# Nanobody substitutions against the YbbH helix-turn-helix domain

A glutamate sits where a helix gives way to a short loop in the RpiR-type helix-turn-helix domain of YbbH, an uncharacterized transcriptional regulator from Bacillus subtilis. The surrounding surface, a mixture of charged and nonpolar side chains, is the site considered here for a 115-residue nanobody. All structures and binding effects below come from computation, not from measurement.

Target sequence: TGGLAIIQSMKHKLPPSERKLADYILAHPHKAIESTVNEISALANSSDAAVIRLCKSLGLKGFQDLKMRVAGDLAKP

Starting nanobody: QLQLVESGGGLVQAGGSMRLSCAASRNILFSTMGWHRQAPGKQRELVAKILFGVTYYADSVKGRFTISRDNTKNTVYLQMNSLKVEDTAVYYCAARDLFNTADYWGQGTQVTVSS

Modelled complex:
Amino acid sequence: TGGLAIIQSMKHKLPPSERKLADYILAHPHKAIESTVNEISALANSSDAAVIRLCKSLGLKGFQDLKMRVAGDLAKP
Amino acid sequence: QLQLVESGGGLVQAGGSMRLSCAASRNILFSTMGWHRQAPGKQRELVAKILFGVTYYADSVKGRFTISRDNTKNTVYLQMNSLKVEDTAVYYCAARDLFNTADYWGQGTQVTVSS
């Protein structure tokens, strides 16, 4: 199961600040995986803390784990 | 770690074309690959970058330059067409690993565009 699919399926359950990040990642996955926590929080008009909470909400180990799963989706043809 | 070696630079007349190559010492699939340039007395600027087939170009080179990569050869290319004297610079290949955020740079290759 790909990282983008997990985000899409859980998006409606997320608090607003986490949903902003989820929306951003779904819309701009390449930029998201190139970003640090601080950069993606700024891009999505959210916060560093919300990035950490989003990863927890998705059952992931952290932002590196999230990036790996999304990068895996994007590397597929 | 990761070594980057540029080639293909040299002297070219305005209006001409040139292709730069950047050979990487290992797999670059999960790296953002790019080309930067630095003209005499100016700051280094991003020219183009590529990640998983998605590209970015500086406004000054859009429509004239094309970045591409061949992951089987661990090589990145910059095709430069319709060259202008203003494109004269040292061109550097760069890589940023997605997972460890390390930046890697080549030694650079000189491109000189004469009128």

Numbering is sequential along each chain and follows no antibody scheme. Each candidate is made from the working design, the best so far, and compared with it. The starting nanobody fills that role first, although the model cannot place it reliably on the target.

## T32N and L98Q

The first candidate puts amides at binder T32 in CDR1 and L98 in CDR3, neither of which has assignable contacts. By the score, it is just as poor as the start, which remains the working design. Its placement is also uncertain, so there are no contacts to interpret.

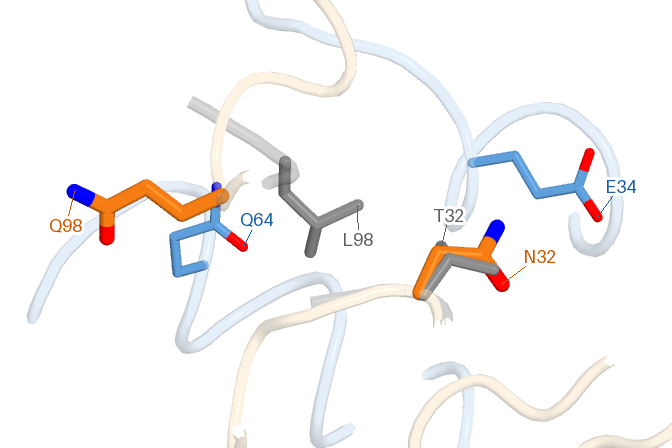
T32N and L98Q near target E34 and Q64, with the old binder laid onto the new pose, old side chains gray, new ones orange and target residues blue. Here and below, any dashes link polar atoms that lie close in one sampled model; the text goes by what most predictions agree on, which may be fewer bonds.

## L98I and T101N

Two CDR3 residues, both without known partners, change together: L98 becomes its isomer isoleucine, and T101 becomes asparagine. Predicted affinity increases, and both substitutions are carried forward.

A defined interface now appears. Binder I98 rests against target I33 and E34 and makes a backbone hydrogen bond to K67. Binder N101 touches target T36 and hydrogen-bonds to K67 and the backbone of E34. An amide can both donate and accept hydrogen bonds, which may suit it to bridging these two target segments, but the gain belongs to the pair.

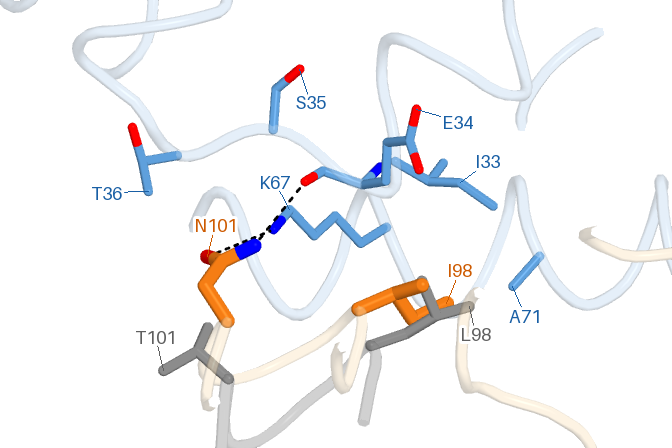
L98I and T101N with target I33, E34, S35, T36, K67 and A71.

## F99Y and N101E

In CDR3, F99 lies against target K67 and M68 and makes a backbone hydrogen bond to Q64. It gains a hydroxyl, while the bridging binder residue N101 becomes glutamate. Predicted affinity falls sharply, and the candidate is dropped.

No reliable pose remains. Glutamate's side chain cannot donate a hydrogen bond and would bring negative charge near target E34. That is a plausible cause, though the tyrosine may contribute.

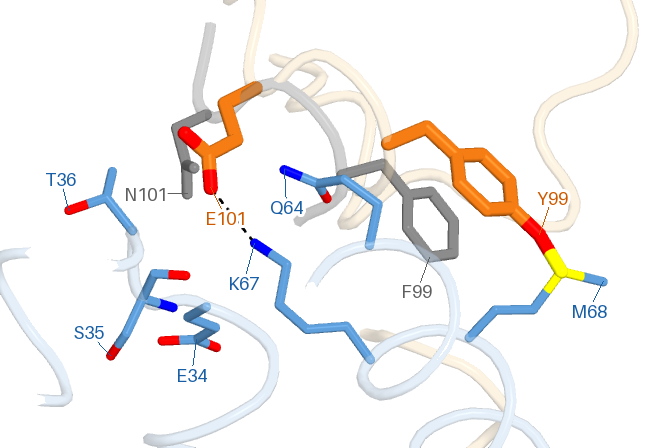
F99Y and N101E with target E34, T36, Q64, K67 and M68.

## L51N and V54T

Both substitutions make CDR2 more polar. Binder L51 contacts target H30 and I33, and binder V54 also touches H30. By the model, this candidate is far less likely to bind, so the working design stands.

The nanobody loses its defined placement. Polar groups may cover the target's H30 and I33 poorly, since they shed water without necessarily finding a replacement partner.

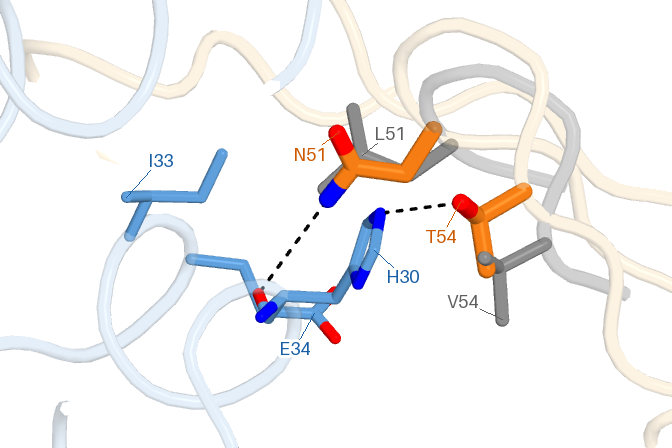
L51N and V54T beside target H30, I33 and E34.

## K49Y, F52M and I98D

In CDR2, K49 forms a salt bridge with target E34 while lying near the like-charged K31, and binder F52 spans target H30, I33, A71, L74 and A75. They become tyrosine and methionine, while binder I98, which lies on target I33 and E34, becomes aspartate. The combination is predicted to be very harmful and is discarded.

The model finds no dependable arrangement. Removing a positive partner of target E34 while adding an acid beside it probably costs a good deal, but the three effects cannot be separated.

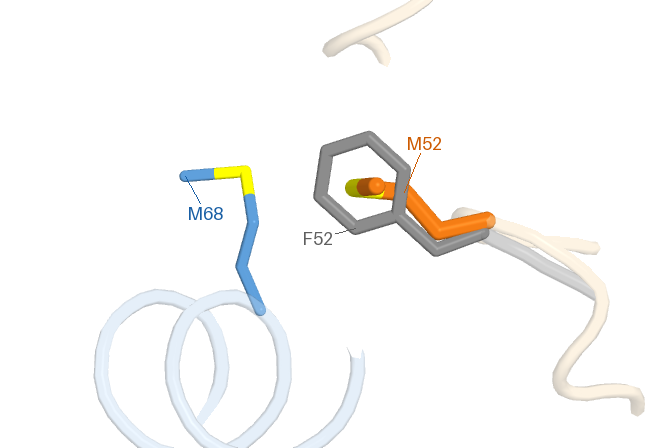
F52M near target M68, with the old binder laid onto the new pose.

## F52L and N101A

Leucine replaces the broadly contacting ring of binder F52, and alanine removes the N101 amide that links target E34 and K67. Predicted affinity decreases, and neither substitution is kept.

The pose is again uncertain. Loss of the amide's hydrogen bonds is a reasonable explanation, although this candidate alone cannot distinguish it from loss of the ring.

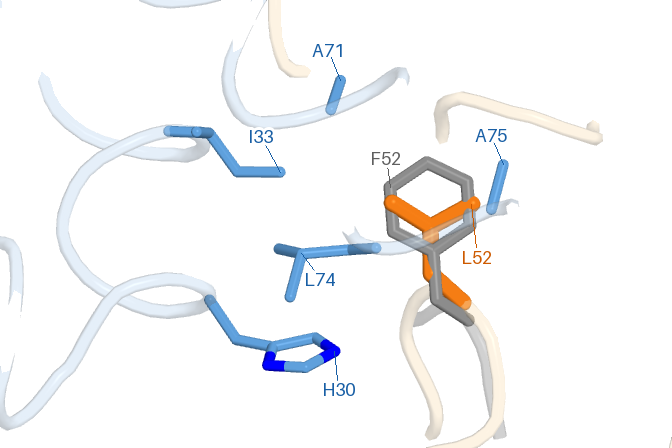
F52L with target H30, I33, A71, L74 and A75.

## F30W and F52M

Binder F30, a CDR1 residue touching target A71, grows to tryptophan. Binder F52, which reaches from target H30 to A75, becomes methionine. The result is inferior by the score and is set aside.

Binder W30 still touches only target A71, while M52 keeps target A71, L74 and A75 but misses H30 and I33. Elsewhere, binder L51 leaves target H30, and binder N101 loses its hydrogen bonds. These wider losses suggest that the new shapes shift how the nanobody sits.

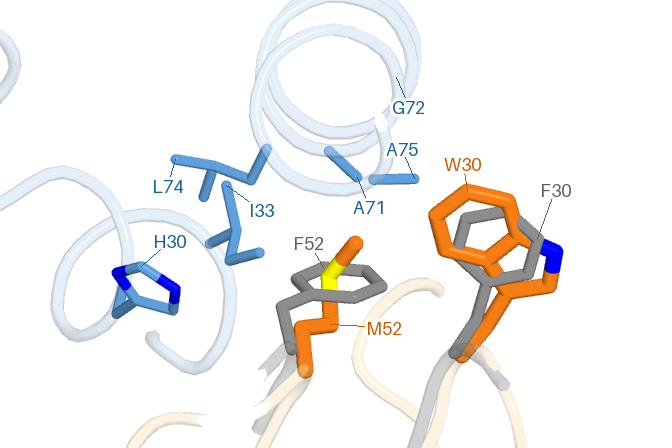
F30W and F52M among target H30, I33, A71, G72, L74 and A75.

## F52L and F99Q

Leucine is tried again at binder F52, now with glutamine replacing F99, the ring against target K67 and M68. The pair is predicted to be harmless but brings no clear gain, so the working design stays.

Binder L52 retains target A71, L74 and A75 and makes a backbone hydrogen bond to H30. Binder Q99 keeps the backbone bond to target Q64 and the contact with M68. New packing by binder F30 and I98 may offset contacts lost at L51 and N101. Neither replaced ring seems essential, which points toward N101A as the likelier liability in the earlier F52L candidate.

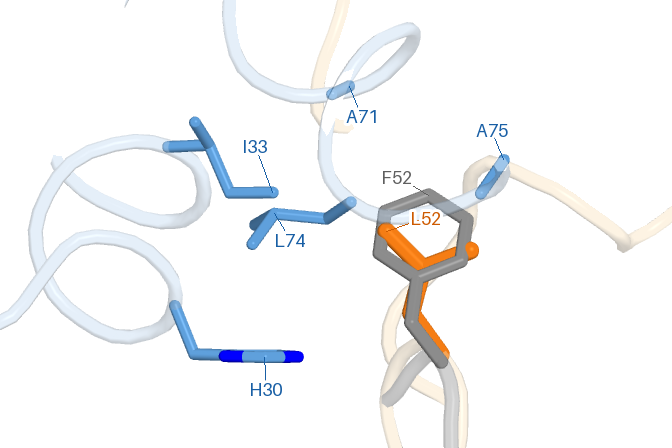
F52L beside target H30, I33, A71, L74 and A75.

## L29F, G53R and V54S

Binder L29 in CDR1 and G53 in CDR2 have no persistent target contacts, and both become larger. Binder V54, against target H30, becomes serine. Predicted affinity rises, and all three enter the working design.

Binder F29 now reaches target A75, R53 meets target P77, and S54 stays on target H30, although binder F52 gives up target H30 and I33. Wider coverage of the domain's C-terminal end may explain the gain, with no single substitution shown to be responsible.

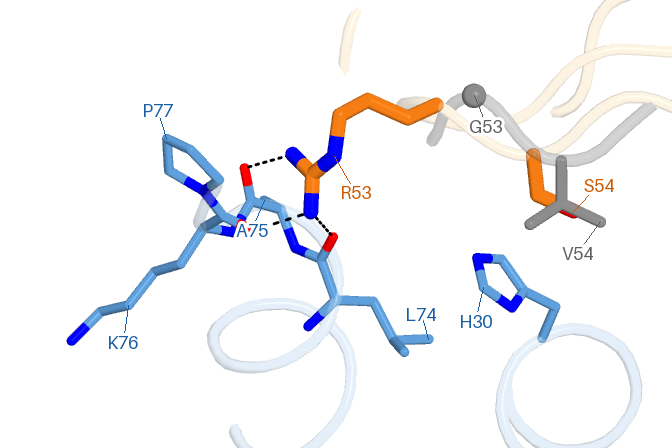
G53R and V54S with target H30, L74, A75, K76 and P77.

## R53D and N101D

Aspartate replaces both binder R53, which touches target P77, and binder N101, which bonds to target E34 and K67. Predicted affinity decreases steeply, and the candidate is rejected.

It has no trustworthy pose. Aspartate is nearly the shape of asparagine, so charge and the loss of a donor are the natural suspects at position 101. This agrees with the N101E candidate, though neither acid is tested alone.

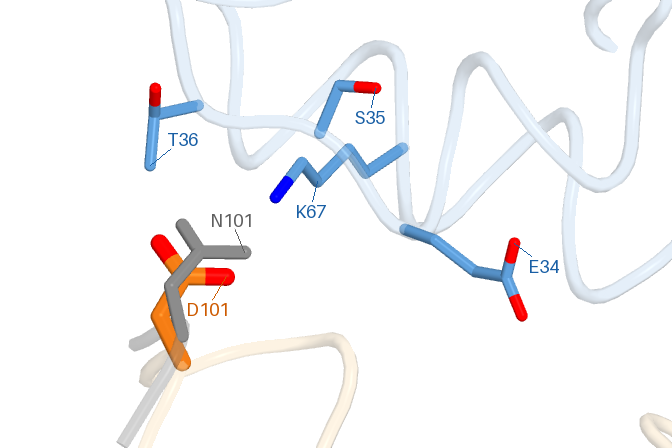
N101D beside target E34, S35, T36 and K67.

## R53I and S54N

In CDR2, R53 on target P77 becomes isoleucine, and S54 on target H30 becomes asparagine. Predicted affinity is essentially unchanged, and the working design is retained.

Each new residue keeps its predecessor's partner. Binder F30 also gains target M68, and binder R96 hydrogen-bonds to the backbone of target E34. Positive charge therefore seems optional at position 53, where a hydrocarbon side chain can also lie against the proline ring.

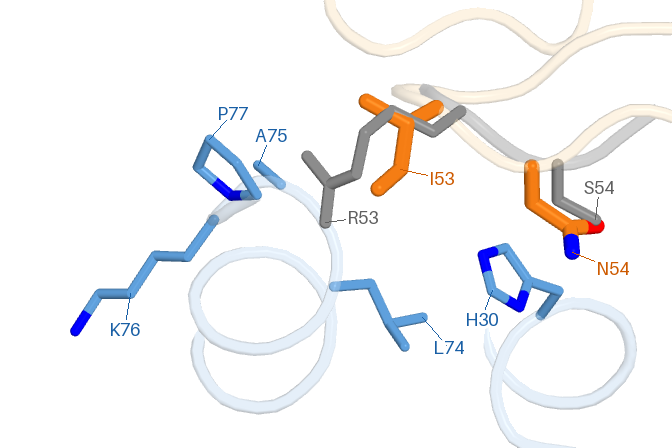
R53I and S54N with target H30, L74, A75, K76 and P77.

## Y56E and N100T

Binder Y56 in CDR2 becomes glutamate, and N100 in CDR3 becomes threonine. Neither original residue touches the target consistently. The candidate is more likely to bind, by the model, and becomes the working design.

The new residues make no lasting contact either, so the contacts do not explain the improvement.

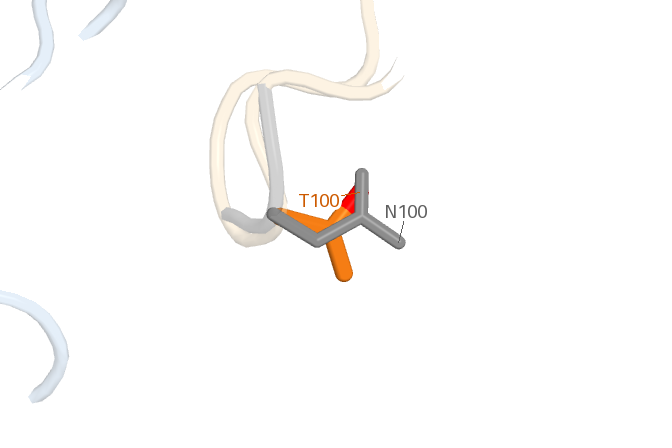
N100T, with no target residue close enough to be drawn.

## T55P

Proline replaces binder T55, a CDR2 residue without a regular partner on the target. The substitution is predicted to be slightly helpful and is kept.

Binder P55 likewise has no stable contact. Proline restricts the backbone and might steady the loop carrying binder residues 51 to 54, but that is only an inference.

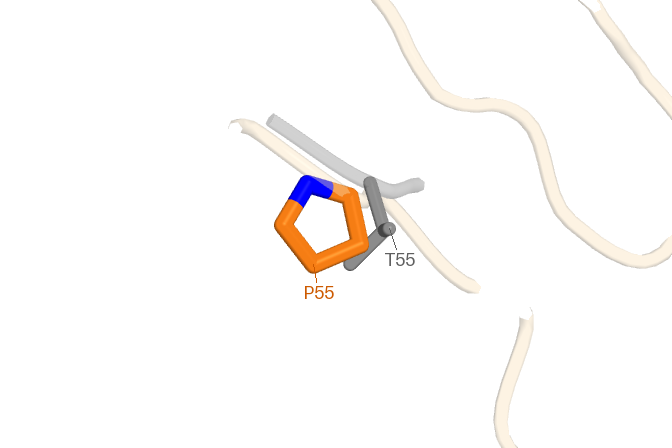
T55P, with no target residue within drawing distance.

## R53G and I98L

In the current working design, R53 both touches target P77 and hydrogen-bonds to the backbone of L74, A75 and K76. It reverts to glycine, while binder I98, on target I33 and E34, reverts to leucine. This candidate is far inferior by the score and is not adopted.

Binder G53 loses hold of the target, whereas L98 keeps the same contacts as isoleucine. Binder T32 and L51 gain contact with target E34, and binder S54 bonds to target H30. The missing arginine is the visible loss, but leucine's different branching may also matter.

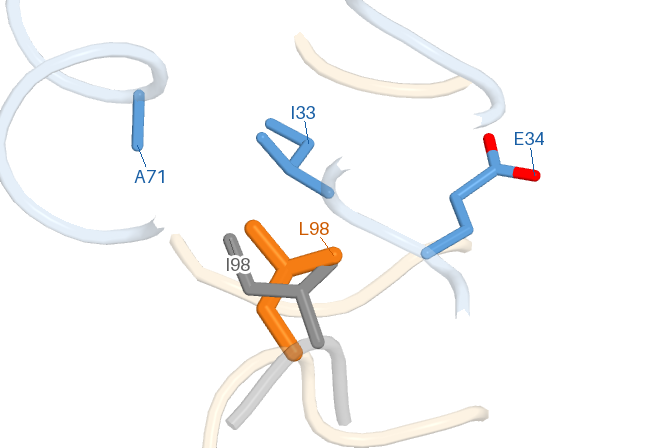
I98L with target I33, E34 and A71.

## R53G and S54V

Glycine again replaces binder R53 at the target's C-terminal end, this time while binder S54, on target H30, returns to valine. Predicted affinity falls, leaving the working design in place.

Binder G53 is disengaged, V54 still meets target H30, and binder F52 regains target I33. Lost arginine contacts may contribute here too. The drop is smaller than with I98L, hinting that isoleucine is preferable at position 98, although S54V clouds the comparison.

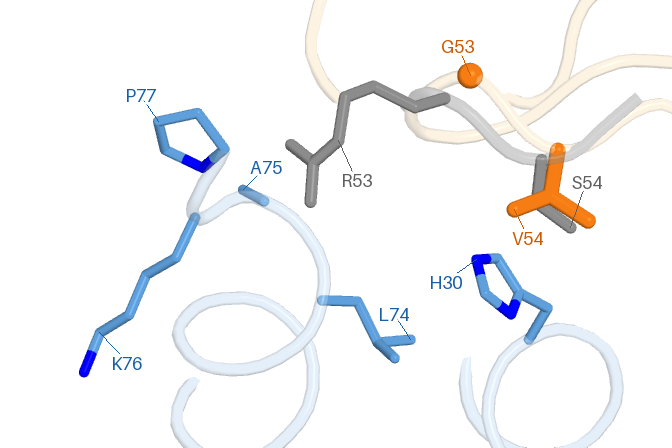
R53G and S54V with target H30, L74, A75, K76 and P77.

## F52V and R96H

Binder F52, now against target A71, L74 and A75, shrinks to valine. In CDR3, histidine replaces R96, which forms a salt bridge with target E39. The pair is predicted to be harmful and is dropped.

Binder V52 keeps target L74 and A75 but no longer reaches A71, and binder H96 trades the salt bridge for a hydrogen bond to the backbone of target E34. Among other shifts, binder I98 loses its packing with target E34, as does binder F99 with target K67. Shorter reach and the lost charge pair could both contribute.

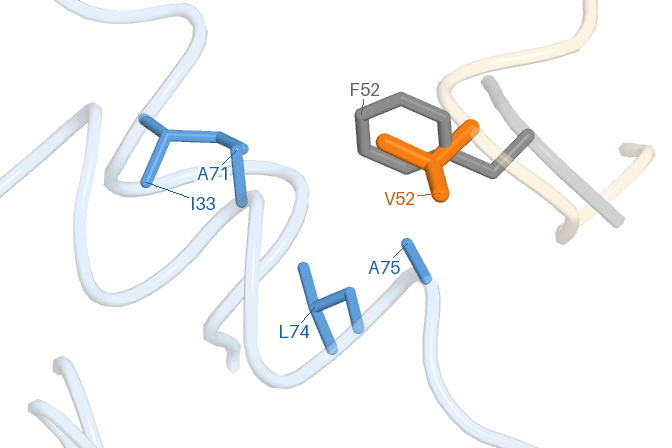
F52V with target I33, A71, L74 and A75.

## S31N, R53G and D103Y

Binder S31 in CDR1 and D103 in CDR3, neither in sustained contact with the target, become asparagine and tyrosine. Binder R53, bonded to the target's C-terminal backbone, becomes glycine. By the model, this candidate is about as likely to bind as the working design, which it does not replace.

None of the new residues engages the target steadily. Binder T32 and L51 gain target E34, and binder S54 bonds to target H30, while binder I98 loses target E34 and N101 loses its bond to target K67. Losing the arginine can apparently be offset, perhaps by removing a negative charge at position 103, but the contacts do not settle how.

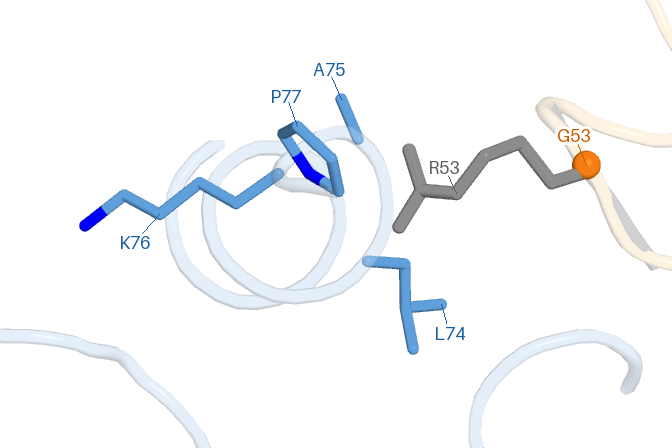
R53G beside target L74, A75, K76 and P77.

## The resulting design

The best design overall is the one established by T55P, carrying L29F, G53R, V54S, T55P, Y56E, L98I, N100T and T101N. It is far superior to the start by the score, and its interface is predicted with moderate confidence.

Final nanobody: QLQLVESGGGLVQAGGSMRLSCAASRNIFFSTMGWHRQAPGKQRELVAKILFRSPEYADSVKGRFTISRDNTKNTVYLQMNSLKVEDTAVYYCAARDIFTNADYWGQGTQVTVSS

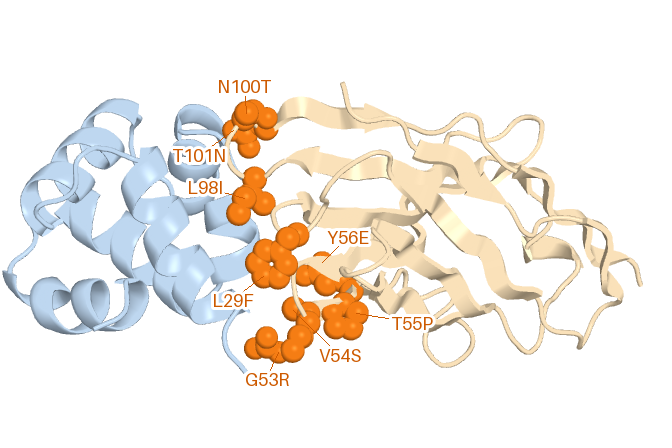
The whole final complex, with the target pale blue, the binder pale orange and side chains that differ from the start as orange spheres.

## What the predictions favor

Around target E34, the glutamate at the helix end, the predictions favor hydrogen-bond donors and positive charge. Binder T32 hydrogen-bonds to it and K49 forms a salt bridge with it, while binder R96 pairs with target E39. CDR3 fares best with isoleucine at 98 against target I33 and a neutral amide at 101 linking target E34 and K67. Binder position 99 supplies a backbone bond to target Q64 and covers M68, with either phenylalanine or, alongside F52L, glutamine.

The adjoining surface favors nonpolar cover: binder L51 on target H30 and I33, phenylalanine or possibly leucine at 52 on target A71, L74 and A75, and binder F29 on target A75. At binder position 53, arginine or isoleucine reaches target P77, while a return to glycine breaks even in only one combination. Position 54 accepts serine or asparagine beside target H30. Binder P55 and the pair E56 and T100 are favored without steady contacts.

The modelled results argue against acids at binder positions 53, 98 and 101, a polar residue at 51, methionine or valine at 52, and removal of the N101 amide or the charges of K49 and R96. Each of these cautions comes from combined substitutions. The most consistent is to keep new negative charge away from target E34.